The surface this binder covered on its target, an mRNA interferase from Pseudomonadota, ran from a loop bearing tryptophan and proline, across a leucine-rich helix, and along the C-terminal tail.

Target sequence: MTTTVDEPLLSSGDLVWVDLRPTKGHEQAGVRPAVVLTDSAFHQRNATAIICPITSYTRPWPTKVILPAGLPVAGAVLADQIRCVDRSSRGFRRVGAVPASVLAEIRLKVALLIGAVTDAEFSGSAP

The 78-residue minibinder laid two helices against this surface.

Starting sequence: SPDEEELQRAFLELLEAYYVASRKKTEFEEAYRRLRAAPPGDVEAQEEYDRAQSELDAAGRTFRRKKDRFHAVLRRLA

Modelled complex:
Amino acid sequence: MTTTVDEPLLSSGDLVWVDLRPTKGHEQAGVRPAVVLTDSAFHQRNATAIICPITSYTRPWPTKVILPAGLPVAGAVLADQIRCVDRSSRGFRRVGAVPASVLAEIRLKVALLIGAVTDAEFSGSAP
Amino acid sequence: SPDEEELQRAFLELLEAYYVASRKKTEFEEAYRRLRAAPPGDVEAQEEYDRAQSELDAAGRTFRRKKDRFHAVLRRLA
Repeated sequence: MTTTVDEPLLSSGDLVWVDLRPTKGHEQAGVRPAVVLTDSAFHQRNATAIICPITSYTRPWPTKVILPAGLPVAGAVLADQIRCVDRSSRGFRRVGAVPASVLAEIRLKVALLIGAVTDAEFSGSAP
Repeated sequence: SPDEEELQRAFLELLEAYYVASRKKTEFEEAYRRLRAAPPGDVEAQEEYDRAQSELDAAGRTFRRKKDRFHAVLRRLA
């Protein structure tokens, strides 16, 4: 039985620790840090959340977003490794949130990866 | 690996093109504001607007080209 009393729903930008079930052939299992992308309004209606995991391996890579100093989690957000996870079957422990500018950068990189950014806004032609 | 490096480079170029186009959009909006505030016939304000417009259009074409290339690389490497 899950007891949930006055537990706030996760919001976009939240920093969490979550047990990310490894895929075939992994060497590490355990609770990993992540940034939540889906909003609390979505979580009110759905048991899932979309997250990006965070790695301590901060070697530069274009799809990584390096976390600023002073956050409860250090590392780089992996915008190319978004996951959909079931909140009801996994423990999430919220430890903070990324700044709005960091969330925007993560969202931009995800959007560019999936082709969701249009070039329409980059036209100087008047209507 | 060479495939990873190609994909990385393509994405980095797309990201760079996005930031260039975004900056040109801001500059175009500023040039438009100055033109609207300038006296009628202000040649300097008109020239600044025309230049900013041309640069934004060019940056937009570059962004589209990098976007198409990135997704073509993805499909080829899939």

All structures and effects on binding described here were computed predictions, not measurements. Each variant was built on, and compared with, the best design so far, called the template. Mutated residues always belong to the binder.

The first mutation was aspartate 57 to arginine, in the second helix, where Asp57 hydrogen-bonded to the backbone of target Gly124. From what the model said, it likely enhanced binding, and it entered the template. Arg57 bonded to the backbone of target Ser123 instead, and binder Phe28 gained contact with target Ser125. A positive side chain may suit the acidic tail better than a negative one.

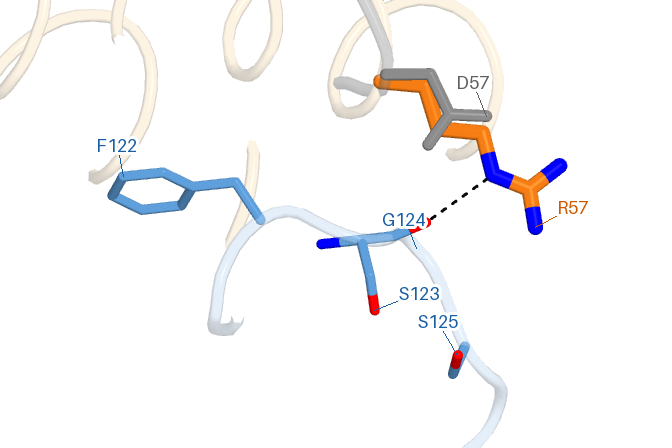
Aspartate 57 to arginine beside target Phe122 through Ser125, with the old side chain gray, the new one orange and target residues blue. These views use one predicted model apiece and draw its polar contacts as dashes; some don't hold up in repeat predictions, and the text doesn't count them.

Histidine 71 to phenylalanine altered a second-helix residue that only grazed target Leu112, Leu113 and Gly115. In predicted binding, the variant was essentially unchanged, and it was set aside. Phe71 settled against target Gly115 while binder Phe70 lost target Leu113, perhaps an even trade.

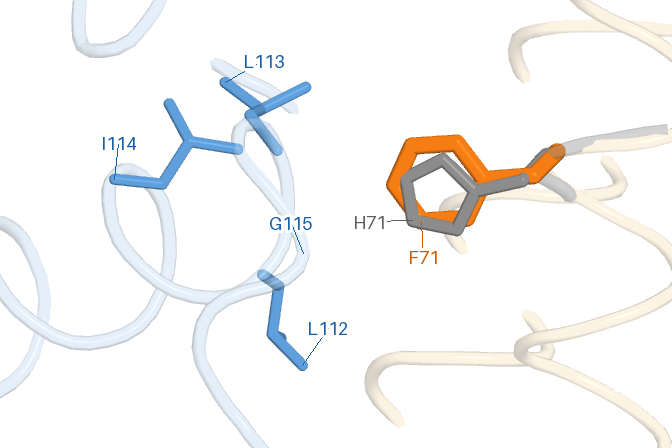
Histidine 71 to phenylalanine, with target Leu112 through Gly115.

Alanine 21 to tryptophan came with lysine 67 to leucine. Ala21, in the first helix, touched target Phe122; Lys67, in the second, touched target Gly115 and hydrogen-bonded to the Val117 backbone. For this binder, the pair was predicted to hinder binding severely, and it was dropped. The binder could not be placed reliably, leaving no new contacts to interpret. Tryptophan may have crowded Phe122, and leucine's side chain cannot hydrogen-bond, but neither effect was isolated.

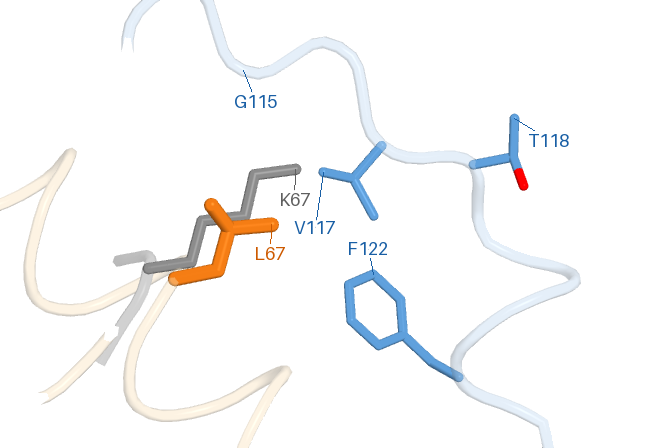
Lysine 67 to leucine, with target Gly115, Val117, Thr118 and Phe122.

Leucine 7 to lysine changed a first-helix residue with no consistent target contact. When it was modeled, the complex was stabilized, and Lys7 joined the template. The lysine made no lasting contact either, but binder Glu5 now met target Trp61, and binder Gln8 bonded to the backbone of target Thr63. Binder Glu4 also approached the like-charged target Asp80. The benefit was presumably indirect, through how this end of the helix sat.

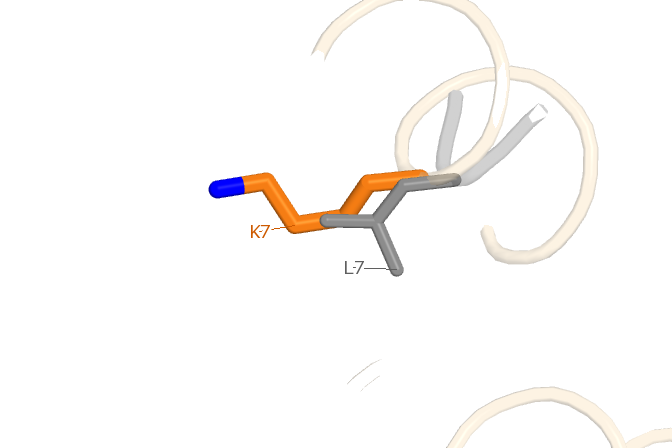
Leucine 7 to lysine, with no target residue near enough to draw.

Glutamate 4 to methionine was paired with glutamine 8 to leucine. Glu4 lay near target Asp80, while Gln8 rested on target Trp61, Pro62 and Thr63, hydrogen-bonding to the threonine's backbone and side chain. With these mutations, the binder was expected to grip the target worse, so the template stood. Met4 only brushed Trp61, and Leu8 kept Trp61 and Pro62 but lost Thr63. Losing those hydrogen bonds may have outweighed any relief of charge repulsion.

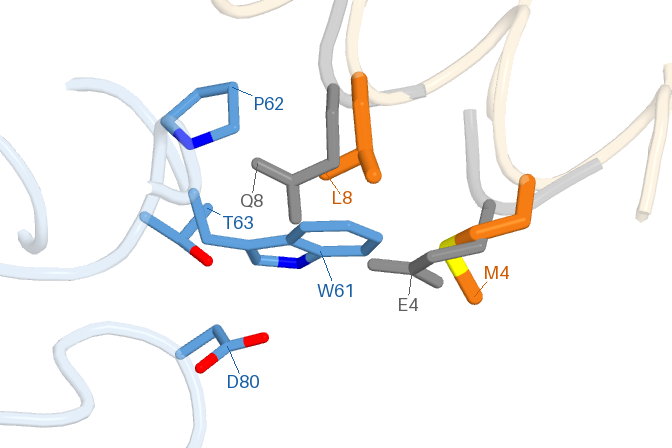
Glutamate 4 to methionine and glutamine 8 to leucine, with target Trp61, Pro62, Thr63 and Asp80.

Arginine 57 to valine accompanied phenylalanine 63 to isoleucine. Arg57 engaged target Ser123 and Gly124, and Phe63, further along the second helix, nestled among target Leu112, Val117, Asp119 and Phe122. According to the model, the pair likely diminished binding, and it was discarded. Val57 scarcely reached the tail, and Ile63 retained only Phe122. Both replacements seemed too short, though their shares of the loss were unclear.

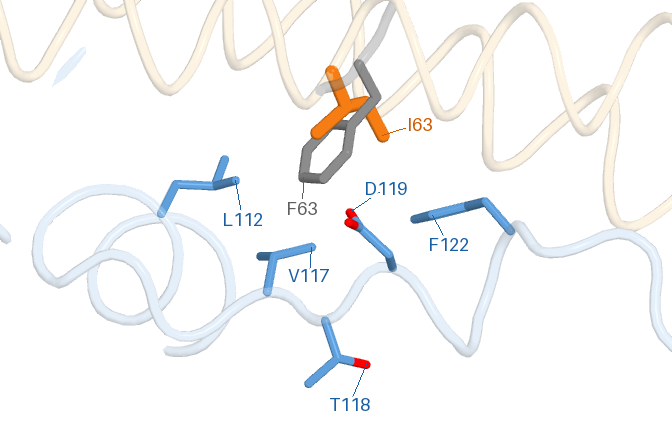
Phenylalanine 63 to isoleucine, with target Leu112, Val117, Asp119 and Phe122.

Glutamate 47 to arginine reversed a second-helix charge that had no regular partner on the target. Binding-wise, the variant was computed to be about the same, and it was not kept. Arg47 found no partner either, which probably explains the indifference.

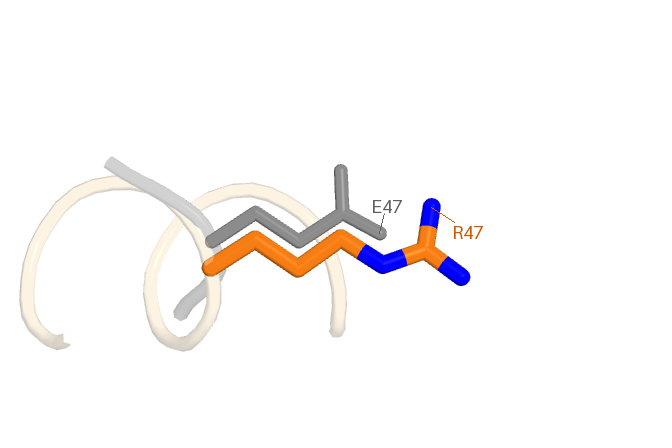
Glutamate 47 to arginine, with no target residue within drawing range.

Leucine 56 to valine shortened a second-helix side chain lying against target Phe122. For this binder, the mutation was predicted to be roughly neutral, and leucine stayed. Val56 still reached Phe122, suggesting that a smaller hydrophobic residue sufficed here.

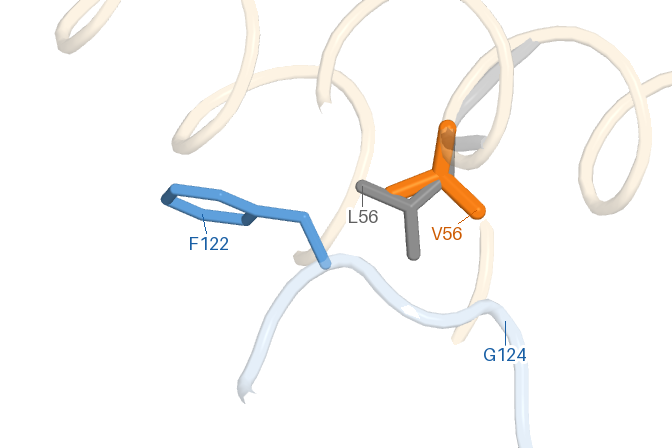
Leucine 56 to valine, with target Phe122 and Gly124.

Threonine 62 to glutamate added a charge at a second-helix position lacking persistent target contact. When it was modeled, the complex was largely unaffected, and the template was retained. Glu62 likewise stayed out of the interface. Neighbors in a helix point about 100 degrees apart, so it could sit next to binder Phe63 without sharing its partners.

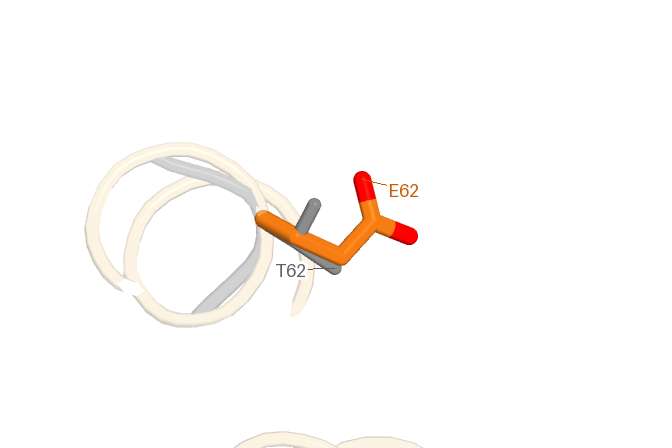
Threonine 62 to glutamate, with no target residue close enough to show.

Phenylalanine 63 to tyrosine added a hydroxyl to the ring set among target Leu112, Val117, Asp119 and Phe122. With it, the binder was expected to grip about as well, and phenylalanine remained. Tyr63 hydrogen-bonded to the Val117 backbone and still pressed against the others. Keeping the ring probably preserved the fit, while the new bond may only have repaid the cost of stripping water from the hydroxyl.

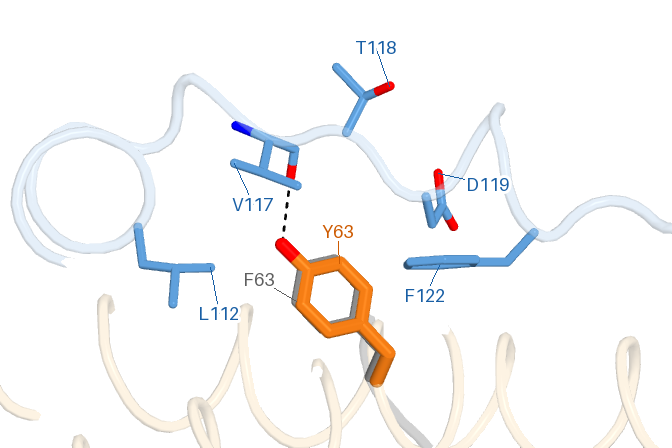
Phenylalanine 63 to tyrosine, with target Leu112, Val117, Asp119 and Phe122.

Arginine 64 to valine replaced a second-helix residue that leaned on target Asp119 and formed a salt bridge with it. From what the model said, this likely had little effect on binding, and it was not adopted. Val64 still touched Asp119, without the bridge. Salt bridges exposed to water often contribute little, as may have been true here.

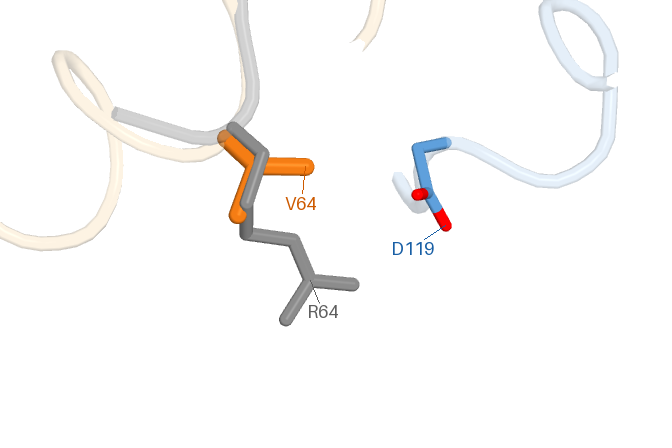
Arginine 64 to valine, with target Asp119.

Alanine 21 to arginine put a long, charged side chain where a methyl group had met target Phe122. In predicted binding, the variant was greatly impaired, and it was rejected. Arg21 kept Phe122 and formed a salt bridge with target Asp119, but binder Lys25 lost its bridge to target Glu121, and binder Glu5 left target Trp61. Together with the tryptophan-containing variant, this suggested that position 21 had little room for bulk.

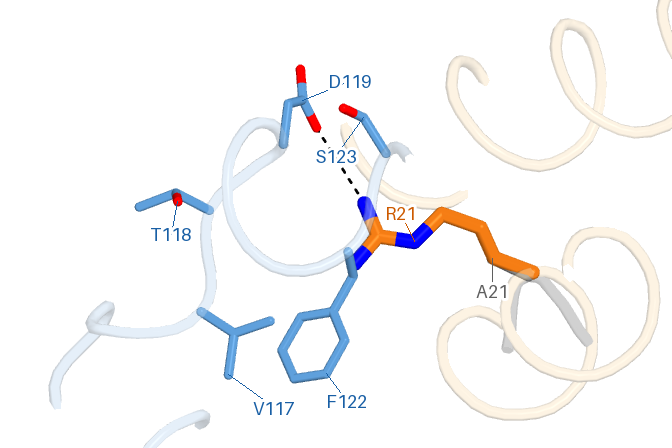
Alanine 21 to arginine, with target Val117, Asp119, Phe122 and Ser123.

Glutamine 8 to isoleucine was combined with arginine 57 to glutamate. The old residues hydrogen-bonded to target Thr63 and Ser123, respectively, at opposite ends of the interface. For this binder, the combination was predicted to hinder binding sharply, and neither mutation was kept. Ile8 touched target Trp61 and Pro62, and Glu57 touched target Gly124, but the hydrogen bonds were gone. Their loss, plus a negative charge near the acidic tail, plausibly loosened both ends.

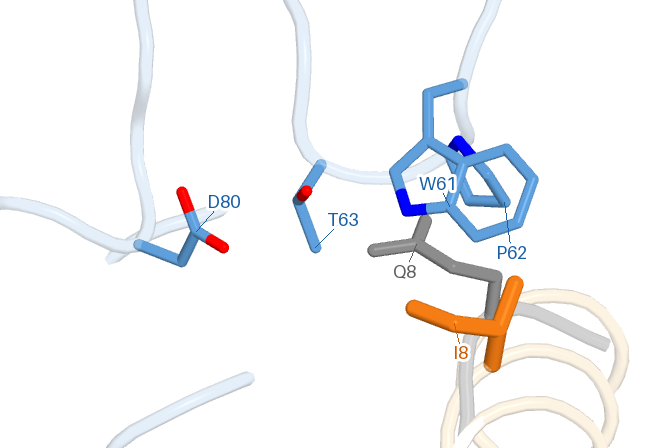
Glutamine 8 to isoleucine, with target Trp61, Pro62, Thr63 and Asp80.

Leucine 12 to glycine came with a repeat of histidine 71 to phenylalanine. Leu12, in the first helix, lay against target Pro62, while His71 skimmed target Leu112 through Gly115. When the pair was modeled, the complex was stabilized, and both mutations entered the template. Gly12 hardly reached Pro62, Phe71 rested on Gly115, and binder Phe63 gained target Thr118. These contacts did not readily explain the gain: Phe71 alone had brought similar ones to an earlier template without benefit, and Gly12 was never tested alone.

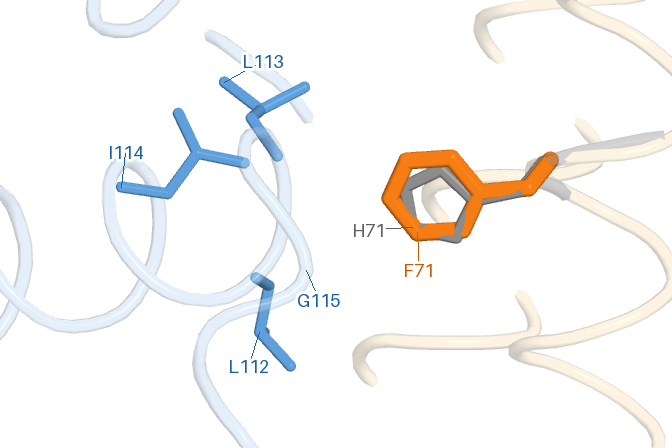
Histidine 71 to phenylalanine, with target Leu112, Leu113, Ile114 and Gly115.

Glutamine 53 to arginine and arginine 57 to lysine changed second-helix residues bonded to the backbones of target Gly124 and Ser123, respectively. With both, the binder was predicted to grip about the same, so the template held. Arg53 preserved the Gly124 bond, whereas Lys57 made only glancing contact with the tail. The Ser123 bond thus seemed dispensable, at least while positive charge remained nearby.

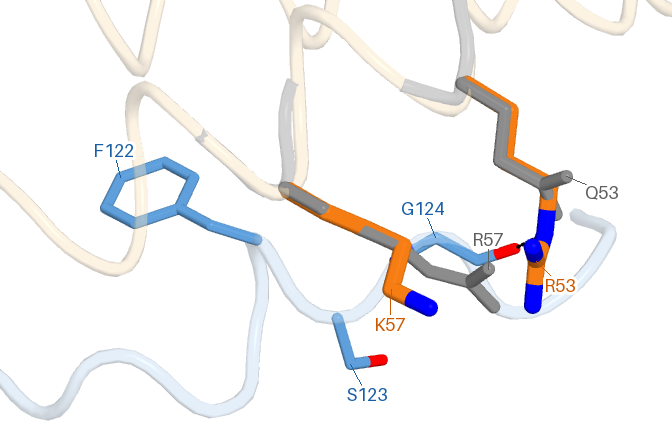
Glutamine 53 to arginine and arginine 57 to lysine, with target Phe122, Ser123 and Gly124.

Phenylalanine 63 to valine was joined by arginine 64 to aspartate. Phe63 contacted target Leu112, Val117, Thr118, Asp119 and Phe122, and Arg64 paired with Asp119. By the model's account, the mutations likely diminished binding, and they were dropped. Val63 kept only Phe122, Asp64 placed a negative charge beside Asp119, and binder Lys25 lost its bridge to target Glu121. Since removing the Arg64 salt bridge had been tolerated earlier, lost packing, new repulsion or both seemed likelier causes.

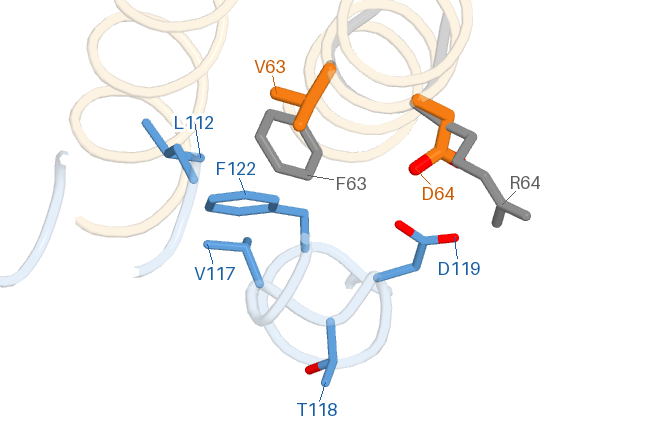
Phenylalanine 63 to valine and arginine 64 to aspartate, with target Leu112, Val117, Asp119 and Phe122.

The best design overall carried leucine 7 to lysine, leucine 12 to glycine, aspartate 57 to arginine and histidine 71 to phenylalanine. Its predicted binding was far better than the starting design's, and its interface was modeled with confidence.

Final sequence: SPDEEEKQRAFGELLEAYYVASRKKTEFEEAYRRLRAAPPGDVEAQEEYDRAQSELRAAGRTFRRKKDRFFAVLRRLA

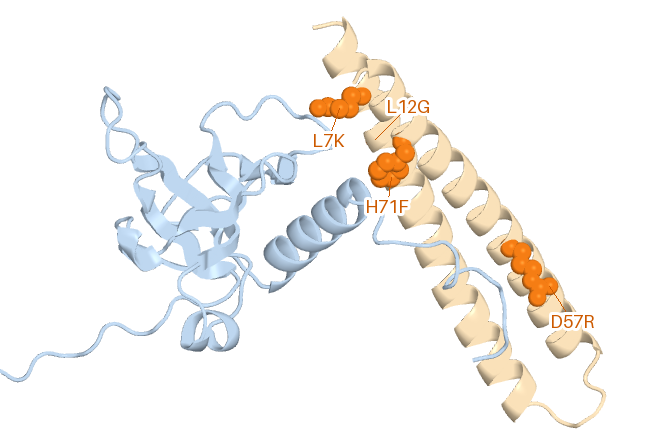
The whole final complex, with the target pale blue, the binder pale orange and side chains that differ from the start as orange spheres.

For this target, the predictions favored a hydrophobic center with polar contacts at either end. Binder Phe11, Leu14, Tyr18, Tyr19 and Phe70 covered the leucines of the target's helix, although none was varied. Around target Phe122, the preferred binder residues were a small alanine at 21, an aromatic ring at 63, and leucine or valine at 56. At the ends, the predictions favored binder Gln8 hydrogen-bonding to target Thr63, and a positive residue at 57 beside the tail. Binder Lys25, Gln53 and Lys67 supplied further polar contacts whose individual worth was untested. Lys7, and Gly12 together with Phe71, were also favored in the binder, for less evident reasons.

The predictions argued against bulk at binder position 21. On the weaker evidence of paired mutations, they also discouraged smaller branched residues at 63, hydrophobic replacements at 8, and acidic residues at 57 or 64, facing an already acidic tail.